User: Which surface of the target, a Holliday junction resolvase from Clostridia, does this nanobody cover?

Target: MGKASQRKGAAGERELALLLSKLGYDIERGGSLSFGEKPDLSGLPGVHVEVKRVERLNVAAAMAQAVRDAERFHDGAPAVFHRRNREQWLVTMRLDDWLSLYTCHKYADD

Starting nanobody: QVQLVESGGGLVQAEGSLRLSCLVSGDVSIVAFMGWYRQAPGKQREFVARIFSFGITEYADSVRGRFTISKDNSKKTLYLQMGSLQPEDTAVYYCRLASRREYWGQGTQVTVSS

A model of the two together, with the target as the first chain:
Amino acid sequence: MGKASQRKGAAGERELALLLSKLGYDIERGGSLSFGEKPDLSGLPGVHVEVKRVERLNVAAAMAQAVRDAERFHDGAPAVFHRRNREQWLVTMRLDDWLSLYTCHKYADD
Amino acid sequence: QVQLVESGGGLVQAEGSLRLSCLVSGDVSIVAFMGWYRQAPGKQREFVARIFSFGITEYADSVRGRFTISKDNSKKTLYLQMGSLQPEDTAVYYCRLASRREYWGQGTQVTVSS
């Protein structure tokens, strides 16, 4: 991984962490290659956050990485948070994971 | 088709422990959460604990710190580890699976003697 790619990745993590913090989430950034082997972000309970701040995203590869890292860190369902310049943040996750969240609406009165 | 079967209930002395199990048989691909509920004689069924598909847990105040809900997806089994049991915990305990529709088990009796 080159220095430019590493700096863009770190900048993307800072950008997302700031946004989520402004929205009221208690977000903490993982260190980039700190040997501590931490996730990109923490503070979203039940979700393993993988951040991709890139103009061309390989969604399949990013999801495969997120799945592997989620298994390694045991920190939640894998989700890729990704953004291109001048565009909104998007979240990609496995269909079954999304449906599990969506189905909770049927039980809002519980 | 989908069935929930509870086990692990029984008679236990106050301050004792039990582990309840709920085996899921049949195919359920999408689960919002699973949980434990209980009903004592003459009372309404009440929430005890639940675990969401993403692993977040919630507990009734009366059991927080004493009970632990967990699941083993490979065994299709939900657990409730009950510690520091009191006579007020005496009830029939029911397993619930919340999906596109909900499923309930038949219940397992827990009796805590003083």
């Amino acid at each position: 991984m080159g220095k430019a790619s590493q700096r863009k990745g770190a900048a993307g993590e800072r950008e997302l962490a700031l946004l989520l913090s402004k929205l009221g989430y208690d977000i903490e950034r993982g260190g980039s290659l700190s040997f501590g082997e931490k996730p990109d972000l923490s503070g979203l309970p039940g979700v393993h956050v993988e951040v991709k701040r890139v103009e061309r995203l390989n969604v399949a590869a990013a999801m495969a990485q997120a799945v592997r890292d989620a298994e390694r860190f045991h920190d939640g369902a894998p989700a890729v948070f990704h953004r291109r310049n001048r565009e909104q943040w998007l979240v990609t996750m496995r269909l079954d994971d999304w449906l599990s969240l969506y189905t909770c609406h049927k039980y809002a009165d519980d | 088709q989908v069935q929930l079967v509870e086990s692990g209930g029984g008679l236990v002395q106050a301050e004792g422990s039990l582990r309840l199990s709920c085996l899921v048989s049949g195919d359920v691909s999408i689960v919002a959460f699973m949980g434990w509920y209980r009903q004592a004689p003459g009372k309404q069924r009440e929430f005890v604990a639940r675990i969401f598909s993403f692993g977040i847990t919630e507990y009734a105040d009366s059991v927080r710190g004493r009970f632990t809900i967990s699941k083993d997806n490979s065994k299709k089994t939900l657990y409730l580890q009950m510690g520091s049991l009191q006579p007020e915990d005496t009830a029939v305990y029911y397993c619930r699976l919340a999906s596109r529709r909900e499923y309930w088990g038949q219940g397992t009796q827990v009796t805590v003697s003083s």

Model: It covers the target's helical stretch from D96 to Y107, nearby D110, and a patch around loop residues P45 and G46. Numbering is sequential along each chain, not an antibody scheme. All structures and binding effects here are computed, not measured.

User: The first mutant combines R96I, A98T and R100H in CDR3. Binder R96 and A98 rest against target Y107, R96 forms a salt bridge with target D110, and R100 makes a backbone hydrogen bond to target K106. Is binding predicted to strengthen or weaken?

Model: It is predicted to weaken greatly, with no reliable placement on the target. Losing the salt bridge may contribute, but the substitutions' effects cannot be separated.

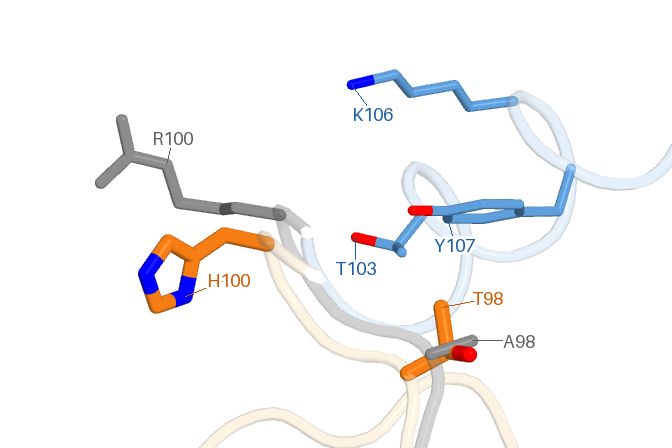
R100H and A98T near target T103, K106 and Y107, with old side chains gray, new ones orange and target residues blue. Only one of the repeated predictions is pictured each time, with dashes for its possible hydrogen bonds; the discussion ignores those that don't recur across predictions.

User: Binder S29 grazes target D96, F54 contacts target G46, V47, A77, M93, D97 and L101, and I56 meets target P45. Is the design predicted to be a worse binder after S29R, F54N and I56V?

Model: No, it is predicted to bind better, and becomes the running best. R29 forms a salt bridge with target D96, N54 hydrogen-bonds to the target's G46 backbone, and V56 keeps the proline contact. The new polar interactions may outweigh the lost aromatic packing, though no single substitution can take credit.

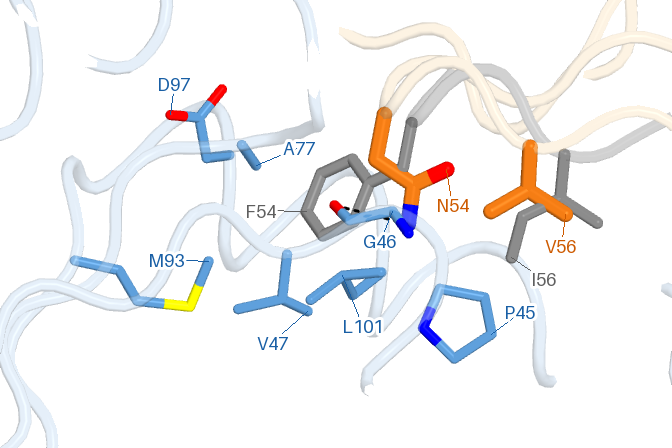
F54N and I56V near target P45, G46, A77 and L101.

User: Binder R101 now only brushes target K106 and Y107. Is weaker binding expected with R101D?

Model: No, better binding is predicted, and R101D joins the running best. D101 remains just as peripheral, so contacts do not explain the gain.

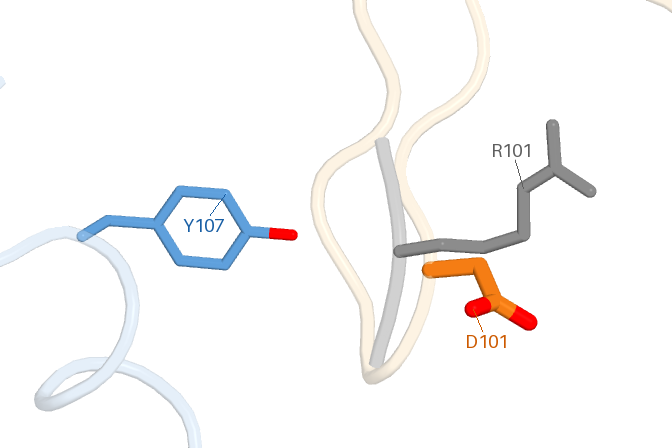
R101D beside target Y107.

User: In CDR1, I30 lies against target D96 and L99. Would I30G be a step backward?

Model: Yes, predicted binding worsens sharply. G30 gains a backbone hydrogen bond to target T103, but the side-chain packing disappears, as does binder R29's packing against target D96. Isoleucine probably braces this loop.

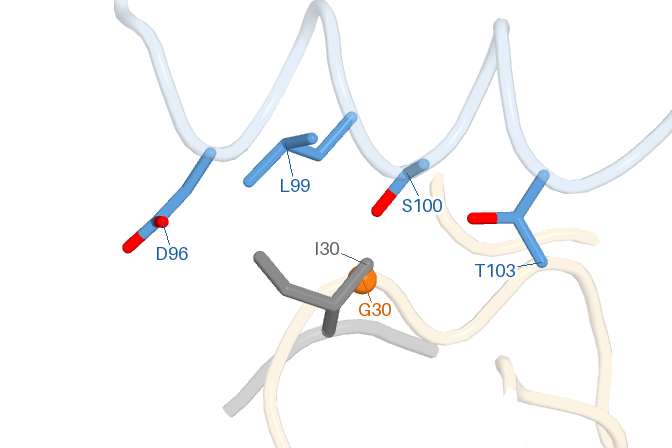
I30G near target D96, L99, S100 and T103.

User: Binder A98 sits against target Y107. Is predicted binding preserved, improved or reduced following A98L?

Model: Greatly reduced in the prediction, which finds no convincing complex. Leucine may be too large for the space beside the ring.

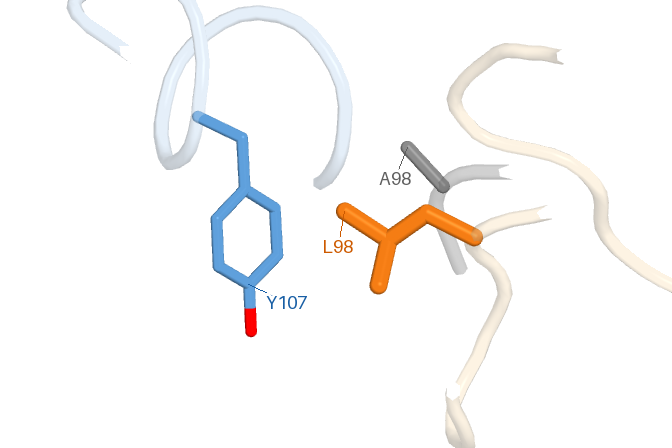
A98L beside target Y107.

User: Binder V31 and S99 make backbone hydrogen bonds to target S100 and Y107 respectively, while D101 skims target K106 and Y107. Are V31A, S99T and D101E together expected to loosen the hold?

Model: No, the modelled hold is about the same, and the running best stays. Both hydrogen bonds persist, and E101 grazes target Y107. Backbone bonds plausibly tolerate such modest side-chain changes.

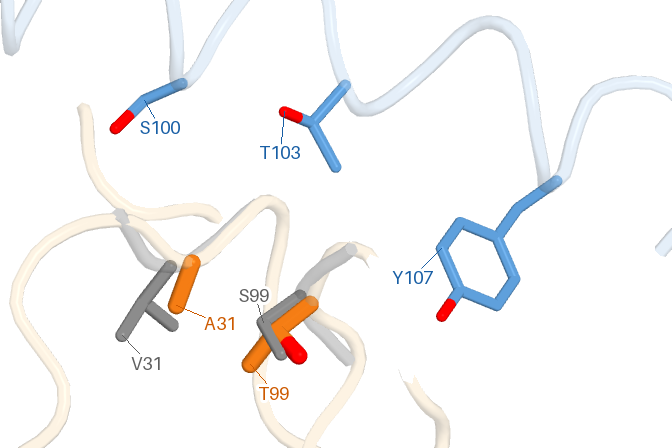
S99T and V31A near target S100, T103 and Y107.

User: In CDR2, N54 touches target G46 and hydrogen-bonds to its backbone. Is N54L predicted to strengthen or weaken binding?

Model: It is predicted to weaken it. Leucine contacts target G46, A77 and L101 but loses the hydrogen bond. Satisfying that backbone seems to matter more here than adding hydrophobic contact.

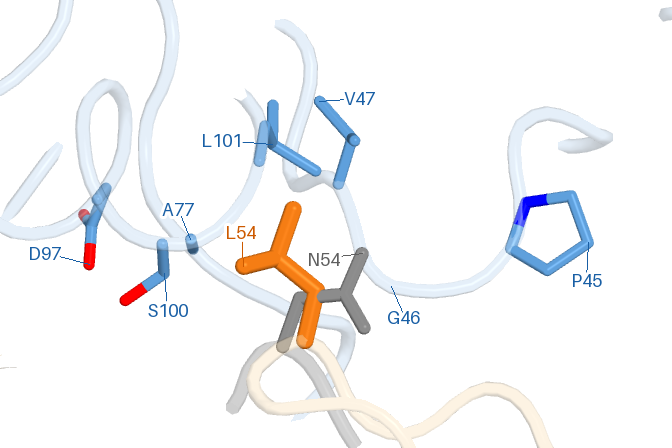
N54L near target G46, A77 and L101.

User: Binder R96 leans on target Y107 and pairs with target D110. Is R96N alone expected to give a worse binder than the running best?

Model: Yes, it is predicted to bind worse. N96 makes no lasting target contact, probably because it lacks arginine's reach and positive charge.

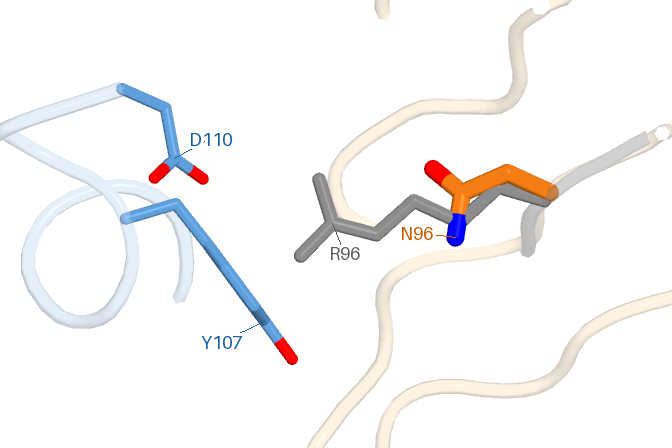
R96N near target Y107 and D110.

User: Returning to binder I30, against target D96 and L99, is weaker binding predicted with I30L?

Model: Yes, much weaker binding is predicted. Leucine touches the same residues and binder A32 gains contact with target Y107, but binder R29 again loses its packing against target D96. With the glycine result, this suggests isoleucine's particular shape positions the loop.

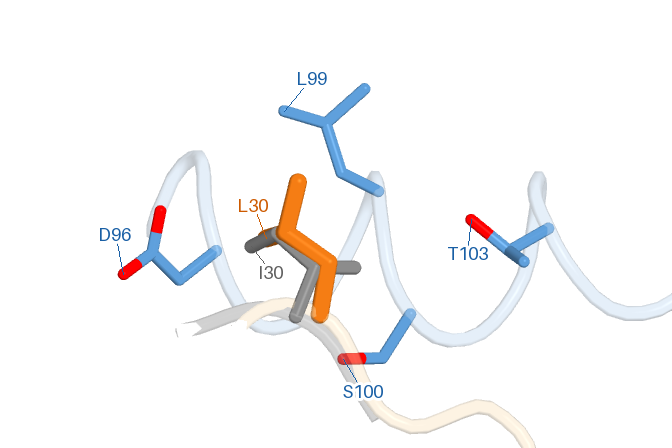
I30L near target D96, L99, S100 and T103.

User: Binder R29 pairs with target D96, V31 has its backbone bond to target S100, and F33 touches target Y107. Would R29K, V31P and F33Y set the binder back?

Model: Yes, computed binding falls steeply, and no dependable arrangement emerges. Proline lacks a backbone amide hydrogen and could disrupt CDR1, though either other substitution may contribute.

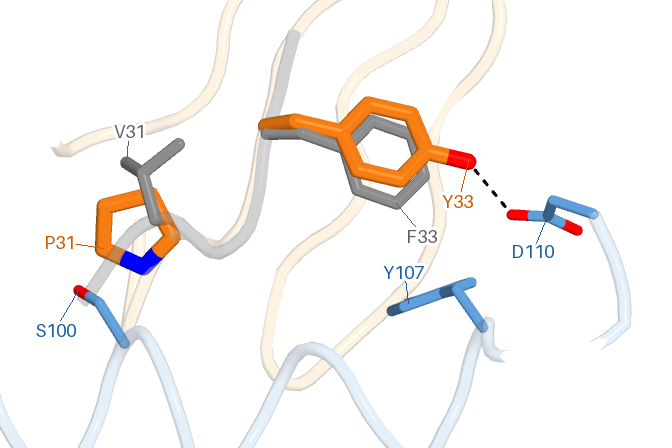
F33Y and V31P near target S100, Y107 and D110.

User: Is modelled binding preserved, improved or reduced when A98N replaces the binder's alanine against target Y107?

Model: It is predicted to be greatly reduced, leaving the nanobody's placement uncertain. Polar asparagine fares like nonpolar leucine, which points to size as the likely problem.

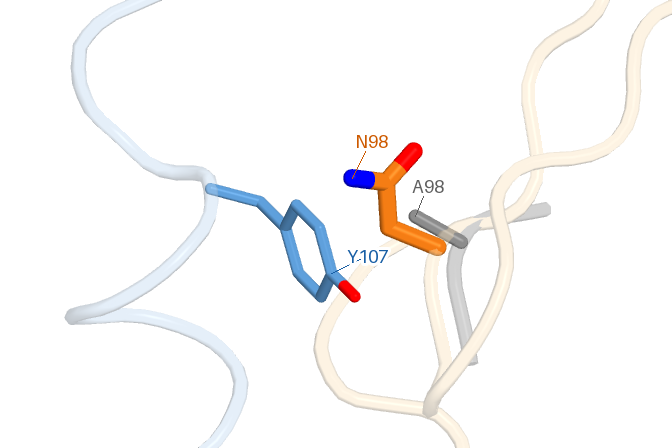
A98N beside target Y107.

User: Binder I30 contacts target D96 and L99, A32 contacts target T103 and C104, and F52 also meets that cysteine. Do I30V, A32T and F52L reduce the predicted hold?

Model: Yes, the expected hold is far weaker, with no trustworthy contacts to read. Position 30's sensitivity makes valine a suspect, but this mutant does not isolate it.

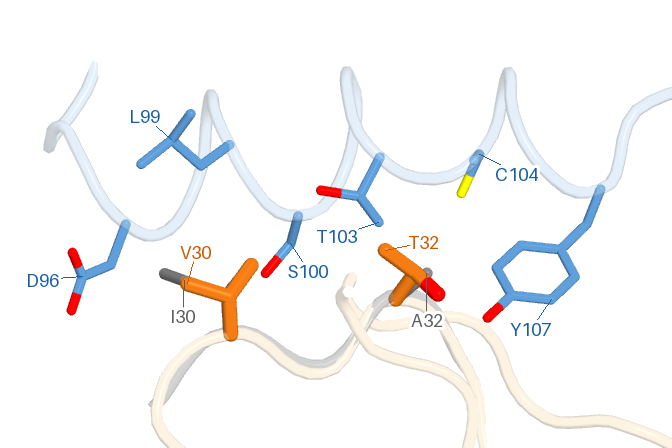
A32T and I30V, overlaid on the earlier design's pose, near target D96, L99, T103 and C104.

User: Binder V31 and S99 have backbone bonds to target S100 and Y107, and A98 touches that tyrosine. Are V31N, A98G and S99D predicted to strengthen or weaken binding?

Model: They are predicted to weaken it severely, without a well-defined complex. Glycine might remove useful packing and loosen CDR3, although the cause could lie with the other substitutions.

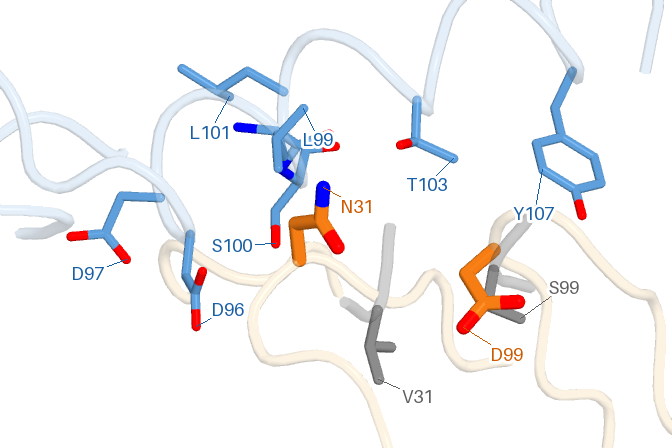
V31N and S99D, overlaid on the earlier design's pose, near target S100, T103 and Y107.

User: Binder R29, V56 and S99 engage target D96, P45 and Y107 respectively. Is the mutant with R29Y, V56I and S99F worse than the running best?

Model: Yes, far worse by prediction, and its docking is unresolved. Tyrosine cannot keep the salt bridge, and phenylalanine may crowd the helix; neither effect is tested alone.

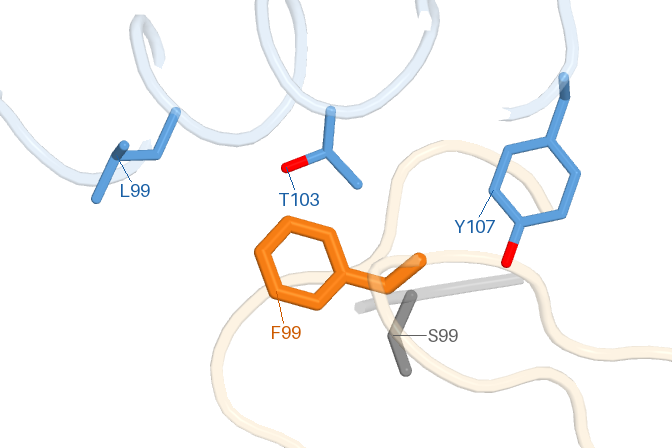
S99F, overlaid on the earlier design's pose, near target L99, T103 and Y107.

User: Binder V56 rests on target P45. Would poorer binding be expected from V56R?

Model: Yes, far poorer binding is expected, with no credible bound geometry. A long, charged side chain probably fits badly where compact valine or isoleucine meets the nonpolar proline ring.

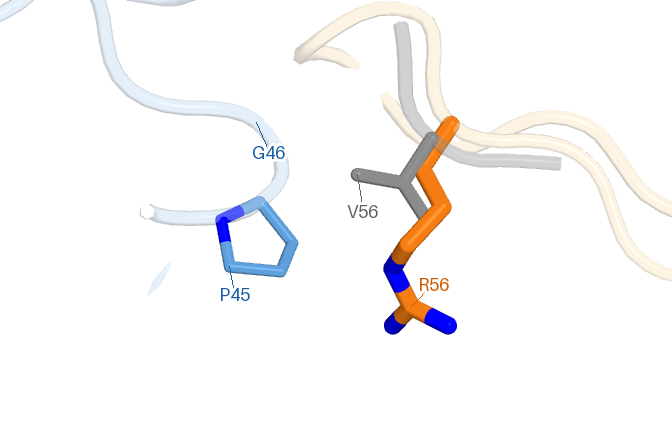
V56R near target P45 and G46.

User: Binder D101 scarcely reaches target K106 and Y107. Would D101T be a step backward?

Model: No, predicted binding roughly stands still, so the running best keeps D101. T101 adds a backbone hydrogen bond to target Y107 without evident benefit. Negative charge therefore seems unnecessary here; the earlier gain may reflect removing arginine.

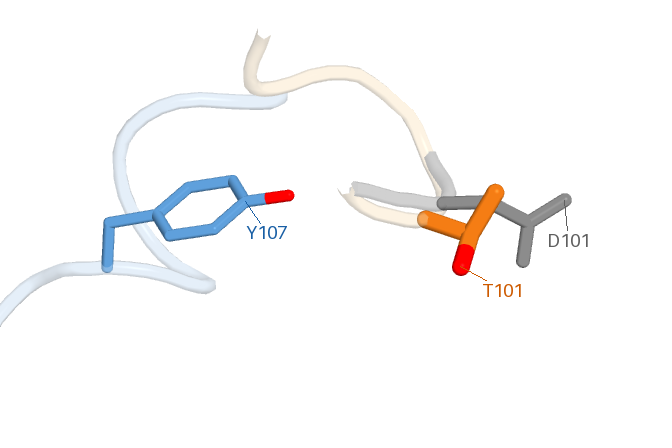
D101T beside target Y107.

User: Binder F52, N54 and A98 contact target C104, G46 and Y107 respectively. Is computed binding preserved, improved or reduced following F52Y, N54L and A98E?

Model: Heavily reduced, according to the prediction, and the interface cannot be reliably placed. N54L and larger residues at 98 are already unfavorable alone, so they may account for this, leaving F52Y's effect unknown.

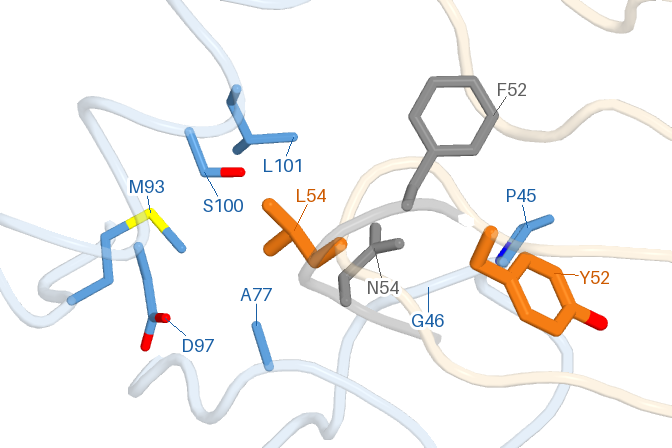
N54L and F52Y near target P45, G46, A77 and L101.

User: Which design is best overall?

Model: The one carrying S29R, F54N, I56V and R101D. It is predicted to bind better than the start, with moderate confidence in its interface.

Final nanobody: QVQLVESGGGLVQAEGSLRLSCLVSGDVRIVAFMGWYRQAPGKQREFVARIFSNGVTEYADSVRGRFTISKDNSKKTLYLQMGSLQPEDTAVYYCRLASRDEYWGQGTQVTVSS

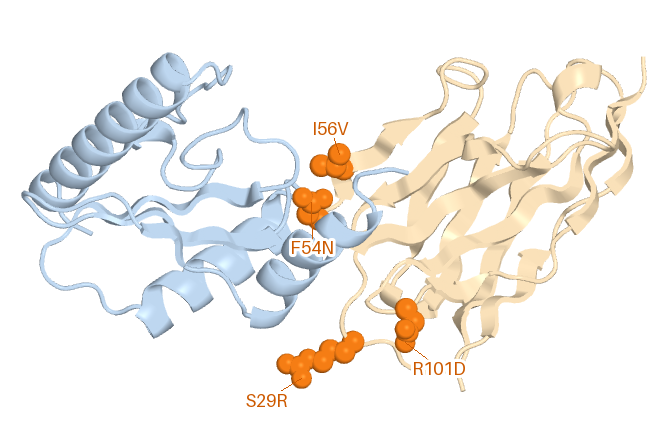
The final complex, with the target pale blue, the binder pale orange and side chains that differ from the start as orange spheres.

User: What does this target want from a binder?

Model: Along the helix, the predictions favor isoleucine at binder position 30 against target D96 and L99, small alanine at 98 against target Y107, and arginine at 96 reaching target D110. At the target's P45 and G46 loop, they favor a compact hydrophobic residue at binder 56 and hydrogen-bonding asparagine at 54. Binder R29 supplies a salt bridge, and A32, F33 and F52 supply packing, though none is tested alone.

Binder positions 31 and 99 bond through the backbone and accept mild changes, while 101 takes aspartate, glutamate or threonine. The predictions argue against reshaping binder I30, enlarging A98, shortening R96, putting leucine at 54, or placing arginine at 56 or 101.